The target is a RES domain-containing protein from Mycobacteriales, and the sequence used here may be one domain of it. The site spans helices, strands and an acidic loop, with hydrophobic patches set among charged residues.

Target sequence: MPLPAGTELWRIHHEIYAANAMNPTPRPTIPGGARFDSLTGDYAYIYLGDSPEAAVAETLCRDLAVTARPRLVPRARISGRVLSRLTVITEMTMIALHGPHLSAVGQDTWLTKSDPSDYVHTRTWAHALFAAAPSADGLVYRCRHNEDRFAWMLATNPTLTIHPALNVDSDDSVPLQSTIGLVLVERMLAHYNATLASTV

Starting nanobody (VHH): QVQLVESGGGMVQPGGSLRLSCAASGFPFSRYSMSWVRRAPGKGPEWVSDIIWYGDLTWYADSVKGRFTISRDNAKNTLYLQMNSLKPEDTALYYCARRIFAVENGFKHWGQGTQVTVSS

Computed backbone of the complex, before any changes:
Amino acid sequence: MPLPAGTELWRIHHEIYAANAMNPTPRPTIPGGARFDSLTGDYAYIYLGDSPEAAVAETLCRDLAVTARPRLVPRARISGRVLSRLTVITEMTMIALHGPHLSAVGQDTWLTKSDPSDYVHTRTWAHALFAAAPSADGLVYRCRHNEDRFAWMLATNPTLTIHPALNVDSDDSVPLQSTIGLVLVERMLAHYNATLASTV
Amino acid sequence: QVQLVESGGGMVQPGGSLRLSCAASGFPFSRYSMSWVRRAPGKGPEWVSDIIWYGDLTWYADSVKGRFTISRDNAKNTLYLQMNSLKPEDTALYYCARRIFAVENGFKHWGQGTQVTVSS
């Protein structure tokens, strides 16, 4: 499935890294890390959303319990974090993990919706999918807590520190602890029946 | 080429109204937050109002709150400032600018400004 040049993507990331900086860290165990991190470091990875809401869903909300009760997001999750806009400058090819494509790869929504206790297993699937489709540049799937939004995990050669197909204007970042950043975060978290907790 | 062109300034009596416009071109206008900034005679730049790309959230300086309204029309790539109940202290050259949140009180790509003069 193509990810076209000109596509606008969104990321919440730590301010000390560029918005298009790749994560090379091997994640063989839990807790820590995300659903499709490399077990071995055979690929570097980056996660992006189709919107600010998707970035919030996948970064601040992804690991929240599925419950009807209001949920608290720890303030540590926004400490030193910025929301950034990126633009795709080179078309990429994605393995699709939504709709009928999940069935076609032999999976169901467990792969994209399971909680963090399963992440060693979902990471194993990511390695197997890339082995079966070595020309693929990443995965596209629906956000765990927002079926209306897409997320991407892009994978590159682990020696690359910056994704070459992602452009970023550093002026487009919003620090999440700024006055405007806190308003934006609380507004977007409200969509998920969530709010920031005090960590002090 | 980012271009911002302000218009709609003029002379008005105290208590009057004006509507400023800012025509934007050369960038994807709807993706960016925008600001009005003013420079009164003999003073430095003063932030007036912001409108945010997300949800069109708005903020105002205390000196203009309740009297001024910022708005935008993304289909026309145009930013507006409706100024009501104008006072002599509102006399200034008014600029629109792209708002930069990566830097505190950051602005980029200023227009040439439009003069607003409030005098009896």

All structures and effects on binding described here are inferred by computation, and none is measured. Residues are numbered sequentially along each chain, without an antibody numbering scheme.

In the starting model, R31 of the binder's CDR1 meets target strand residues E8 and R85. In CDR2, W53 lies against target W10, P52 and L83, while I52, Y54, L57 and W59 cover the helical surface. CDR3 reaches target D171, V174 and I180. All mutations are in the binder, and each variant is built on and compared with the running best, initially this design.

## Variant 1: position 103

V103→E ranks lower than the start. Binder V103 has no steady contact with the target, and the variant cannot be placed with confidence, so the contacts do not explain the loss. Added negative charge may be unwelcome near the target's acidic loop, but that is conjecture.

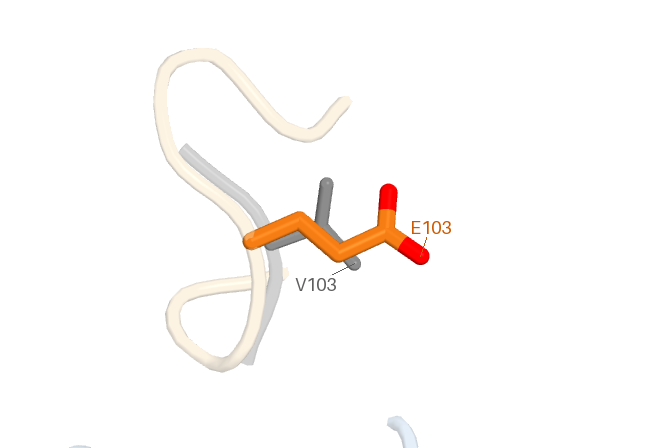
The V103→E site, with the old side chain in gray and the new one in orange; target residues, blue in other close-ups, are too distant to be drawn. Each close-up shows one of several predicted models, with close polar atoms joined by dashes; some don't hold up in repeat predictions, and the text doesn't count them.

## Variant 2: position 31

For R31→Q, the predicted effect is strongly negative. Binder R31 forms a salt bridge with target E8, rests against R85 and makes a backbone hydrogen bond to it. The variant has no reliable pose. Glutamine is polar but uncharged, so losing the pairing with E8 is a likely cause.

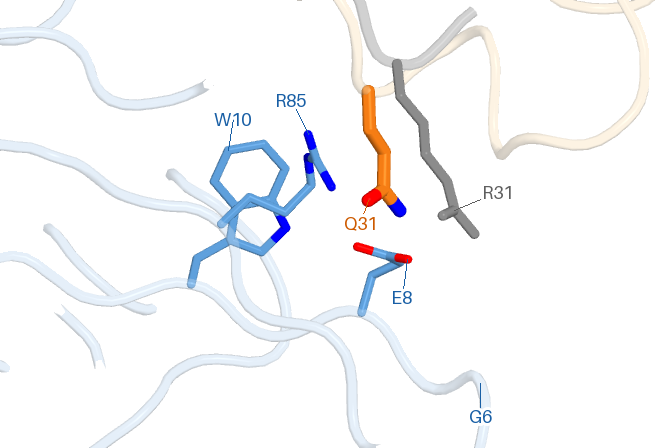
R31→Q beside target E8, W10 and R85.

## Variant 3: positions 54 and 101

Y54→A + F101→Y ranks lower. Binder Y54 sits against target P52, E53, L184 and M188 and hydrogen-bonds to E53, while F101 covers target V174 and I180. Alanine removes a well-surrounded ring, and tyrosine brings a hydroxyl to a hydrophobic patch. Either could hurt, and the new complex is too uncertain to interpret.

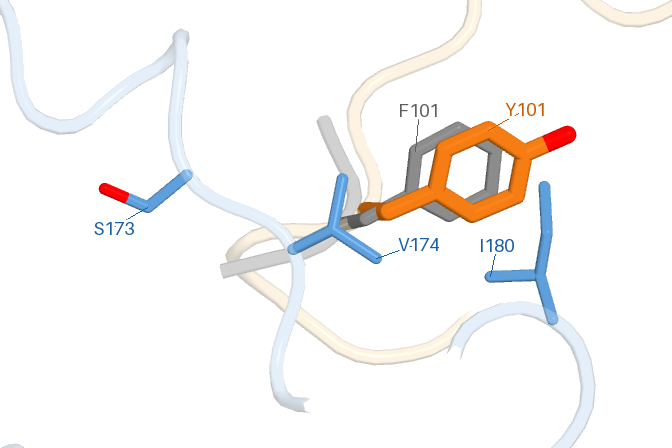
F101→Y with target S173, V174 and I180.

## Variant 4: positions 54 and 100

Y54→F + I100→T ranks far lower, leaving the start as the running best. Phenylalanine lacks the hydroxyl that Y54 can offer target E53, and threonine shortens the side chain that rests on target D171. No dependable pose emerges, and the cost cannot be assigned to either mutation.

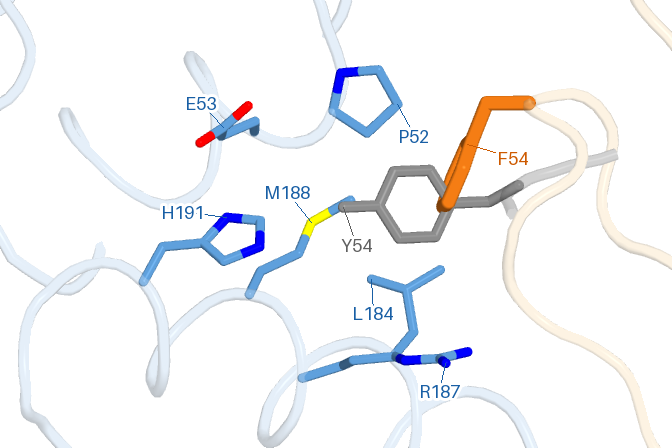
Y54→F among target P52, E53, L184, R187, M188 and H191.

## Variant 5: position 59

W59→L has a positive predicted effect and becomes the running best. Tryptophan lies across target I180 and V183, whereas leucine only grazes I180. Elsewhere, binder Y54 gains a hydrogen bond to target H191, and binder R98 a salt bridge with target D172. The smaller hydrophobic side chain may let the binder settle into a better overall fit.

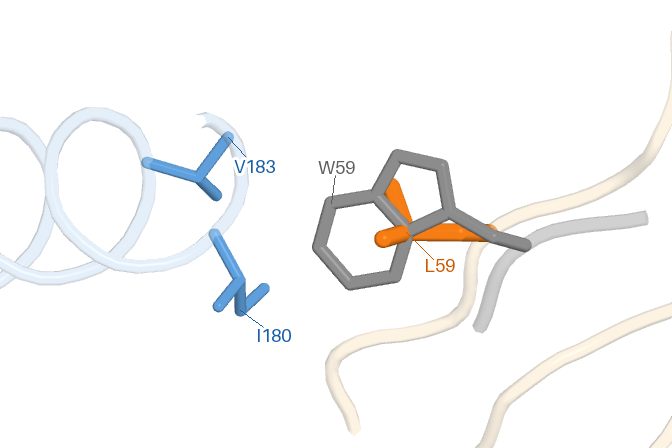
W59→L next to target I180 and V183.

## Variant 6: positions 59 and 101

L59→W + F101→H ranks lower. Tryptophan again covers target I180 and V183, and histidine keeps phenylalanine's contacts with target V174 and I180. Binder Y32 gains contact with target D172, but the bonds from binder Y54 to H191 and from binder R98 to D172 disappear. This reverses the gains of variant 5, pointing to the tryptophan and leaving histidine's own effect open.

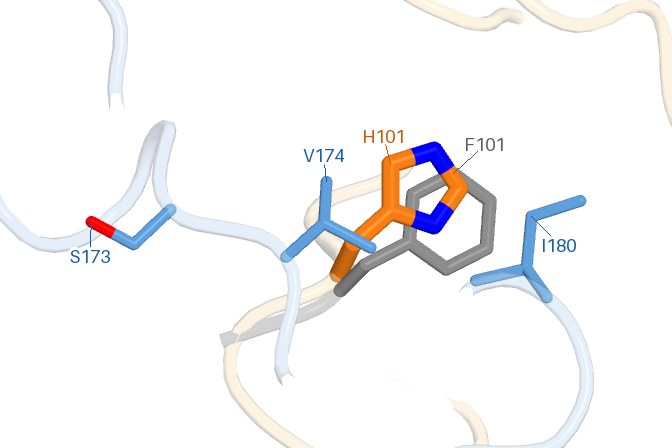
F101→H facing target S173, V174 and I180.

## Variant 7: position 55

G55→E ranks higher and is carried forward. Glycine makes no lasting contact, whereas glutamate lies along target R187, forms a salt bridge with it and hydrogen-bonds to target H191. It also comes near the like charge of target E53, a penalty that the new interactions apparently outweigh.

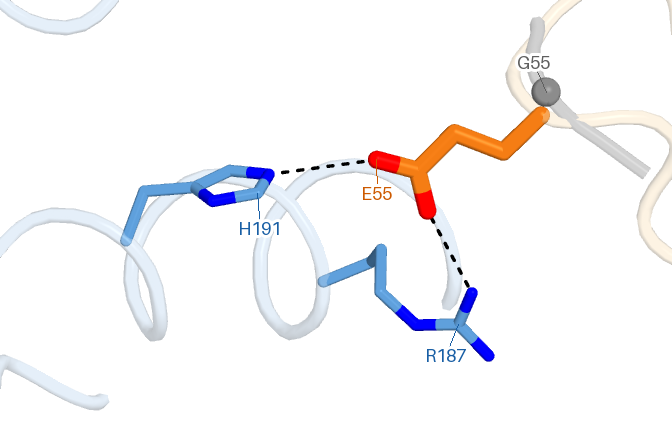
G55→E with target R187 and H191.

## Variant 8: positions 31 and 54

The predicted effect of R31→K + Y54→R is strongly negative. Lysine preserves the salt bridge with target E8 and the backbone bond to R85. Arginine at 54 pairs with target E53 but gives up tyrosine's broad packing and hydrogen bonds. Binder E55 also loses its salt bridge with target R187, although binder D56, L57 and L59 pick up contacts. Position 54 looks the likelier cause, but it is not tested alone.

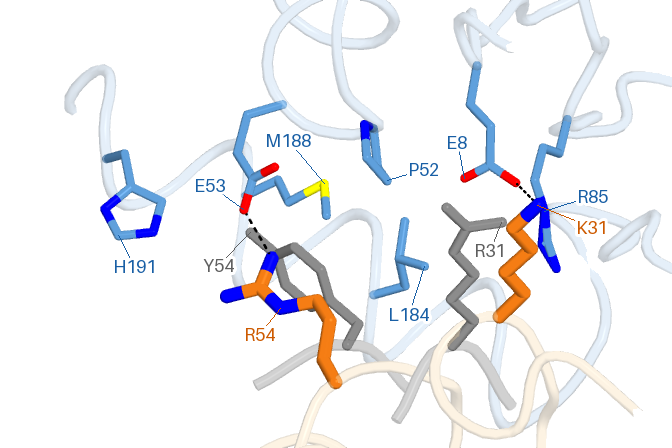
R31→K and Y54→R with target E8, P52, E53, R85, L184, M188 and H191.

## Variant 9: positions 32 and 101

Y32→N + F101→H ranks higher, and both mutations join the running best. Binder Y32 only brushes target R85 and D172, and asparagine has no steady partner. Histidine retains the packing against target V174 and I180. Meanwhile, binder E104 gains contact with target S178 and a hydrogen bond to the backbone of T179. A small adjustment of CDR3 may explain the gain, though neither mutation can take sole credit.

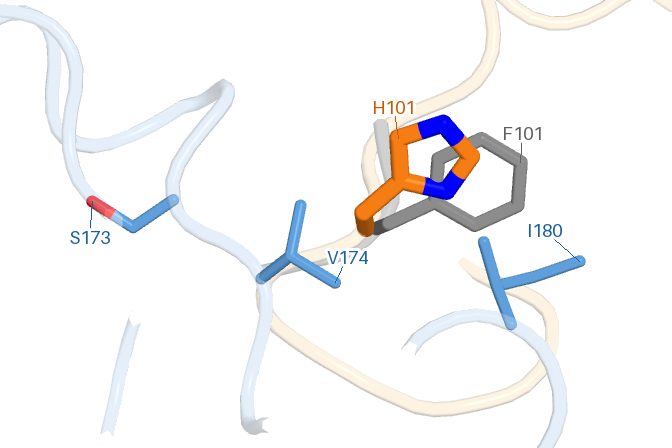
F101→H alongside target S173, V174 and I180.

## Variant 10: positions 31 and 104

With R31→W + E104→N, the predicted effect is negative. Tryptophan lies against target W10 and R85 and keeps the backbone bond, but cannot form the salt bridge with E8. Asparagine loses glutamate's contact with target S178 and its hydrogen bonds to T179. Both mutations remove polar interactions, so either may contribute.

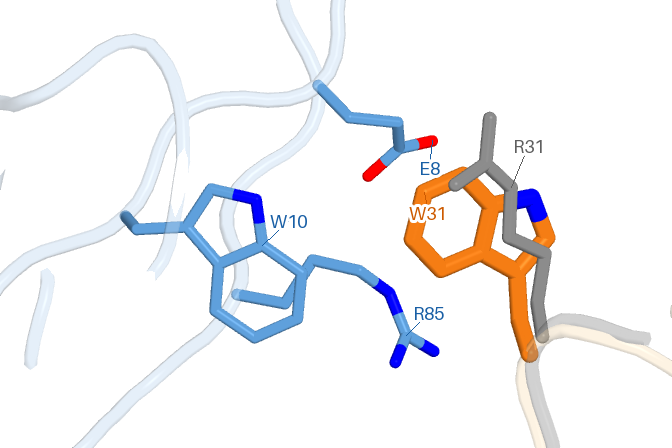
R31→W near target E8, W10 and R85.

## Variant 11: position 98

R98→K ranks about level with the running best and is not kept. By this stage binder R98 has only marginal contact with target D172, and lysine has no steady contact at all. A neutral result fits a charge-preserving change at the edge of the interface.

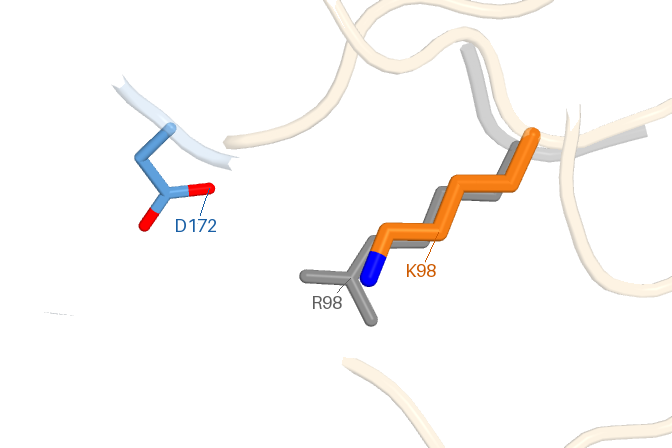
R98→K and target D172.

## Variant 12: position 100

I100→K ranks higher and becomes the running best. Isoleucine rests on target D171 without complementing its charge, while lysine keeps that contact and adds a salt bridge. The backbones of binder H101 and A102 now hydrogen-bond to the backbone of D171, and binder R99 meets target I180. The charge pair plausibly helps align CDR3 with the acidic loop.

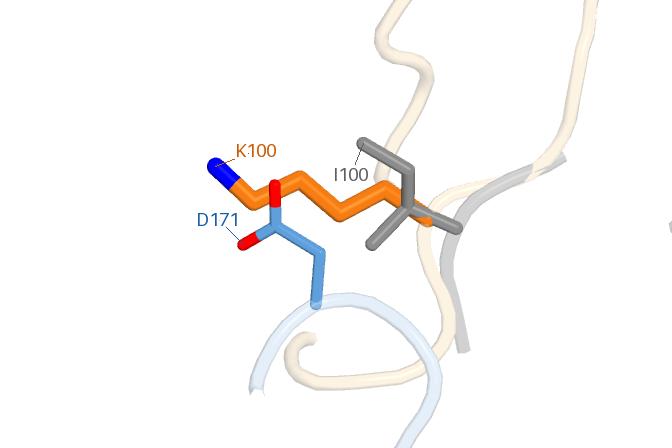
I100→K beside target D171.

## Variant 13: positions 53 and 59

W53→Q + L59→F has a large negative predicted effect. In the running best, W53 fits against target W10, P52 and L83, and L59 now touches target V183. The variant finds no convincing placement. Glutamine removes a broad aromatic surface, and phenylalanine restores bulk where tryptophan ranks below leucine, so both are plausible causes.

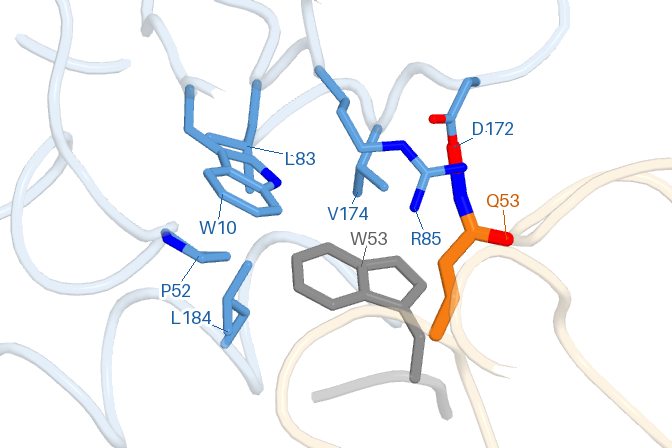
W53→Q among target residues including W10, P52 and L83.

## Variant 14: positions 53 and 102

W53→G + A102→H ranks far lower. Glycine leaves nothing to fill the hydrophobic patch used by binder W53. Binder A102 makes backbone hydrogen bonds with target D171 and S173, a close approach that histidine might crowd. The pose is uncertain and the mutations come together, so both readings are tentative.

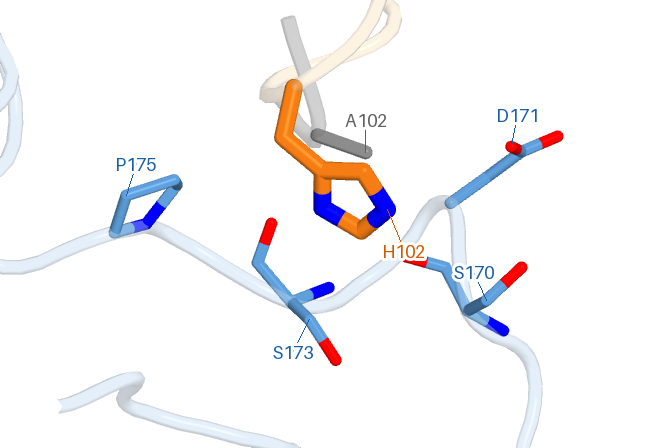
A102→H with target S170, D171, S173 and P175.

## Variant 15: position 59

For L59→R, the predicted effect is sharply negative. Leucine makes a hydrophobic contact with target V183, and the arginine variant cannot be positioned reliably. A long, charged side chain probably suits this nonpolar helix surface poorly, especially with target R187 a turn away.

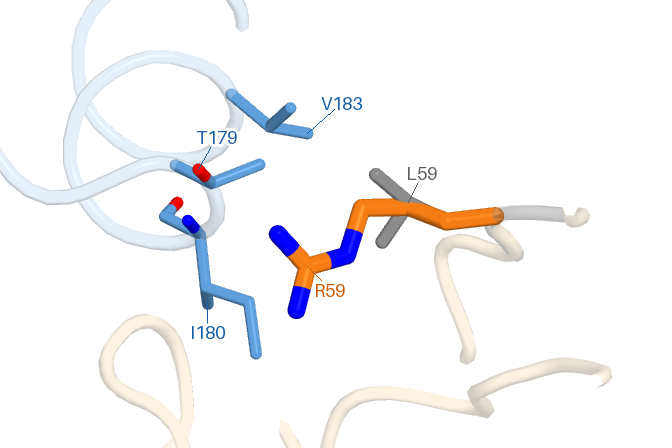
L59→R laid onto the earlier design's pose, with target T179, I180 and V183.

## Variant 16: positions 57 and 101

L57→Y + H101→W ranks much lower. Tyrosine keeps leucine's contact with target R187 and adds V183, and binder W53 gains target L184. Tryptophan at 101 retains target V174 and the backbone bond to D171 but loses I180. Binder R99 also leaves I180, and binder A102 loses its backbone bond to D171. The larger ring may displace CDR3, although a cost from Y57 cannot be excluded.

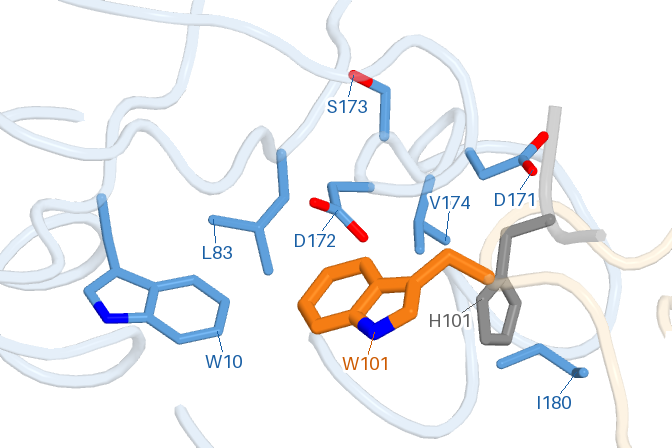
H101→W among target residues including D171, V174 and I180.

## Variant 17: position 55

E55→W has a strongly negative predicted effect. Glutamate supplies a salt bridge to target R187 and a hydrogen bond to H191, and no trustworthy pose is found with tryptophan. Since uncharged glycine is tolerated here in earlier designs, bulk probably adds to the cost of losing the charge.

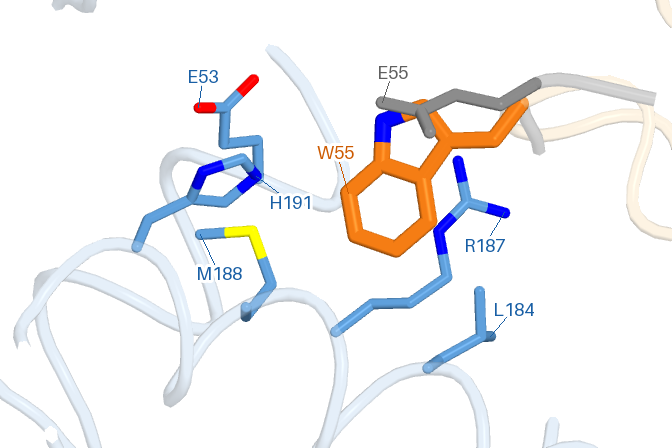
E55→W with target E53, L184, R187, M188 and H191.

## The overall best

The best design is variant 12, which carries Y32→N + G55→E + W59→L + I100→K + F101→H. It ranks far higher than the start, and its interface is predicted with confidence.

Final sequence: QVQLVESGGGMVQPGGSLRLSCAASGFPFSRNSMSWVRRAPGKGPEWVSDIIWYEDLTLYADSVKGRFTISRDNAKNTLYLQMNSLKPEDTALYYCARRKHAVENGFKHWGQGTQVTVSS

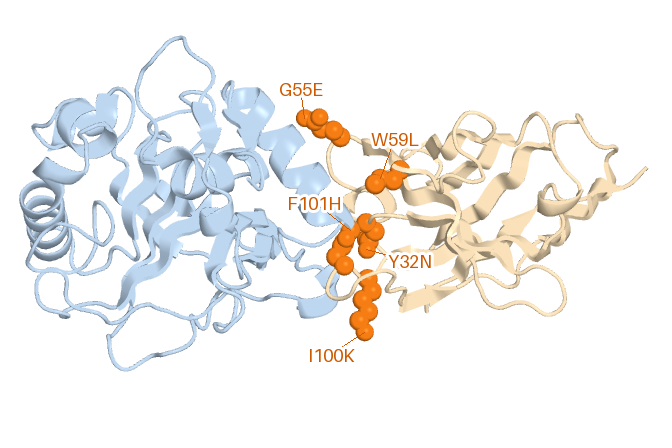
The final complex, with the target in pale blue, the binder in pale orange and side chains that differ from the start as orange spheres.

## What this target wants

The predictions favor an aromatic core in CDR2. Binder W53 covers target W10, P52 and L83, while binder Y54 packs into the helical surface and hydrogen-bonds to target E53 and H191. Every variant replacing either ranks lower, though always with a second mutation present. Aliphatic binder residues I52, L57 and L59 lie against target I180, R187 and V183 respectively, and leucine at 59 is preferred to both tryptophan and arginine.

Around that core, the models favor matched charges: a positive side chain at binder position 31 for target E8, glutamate at 55 for target R187, and lysine at 100 for target D171. Binder K108 also pairs with target D169 and D172. In the best design, binder H101 and A102 run backbone to backbone with the acidic loop, the modest ring at 101 covers target V174 and I180, and binder E104 hydrogen-bonds to target T179.

The predictions argue against removing the charge at binder position 31, adding a large ring at 55 or 59, and placing arginine at 59 or glutamate at 103. Paired mutations suggest, less firmly, avoiding extra bulk at 101 and 102. A larger side chain can add local contacts and still rank lower, so each position is best judged by how the whole modelled interface responds.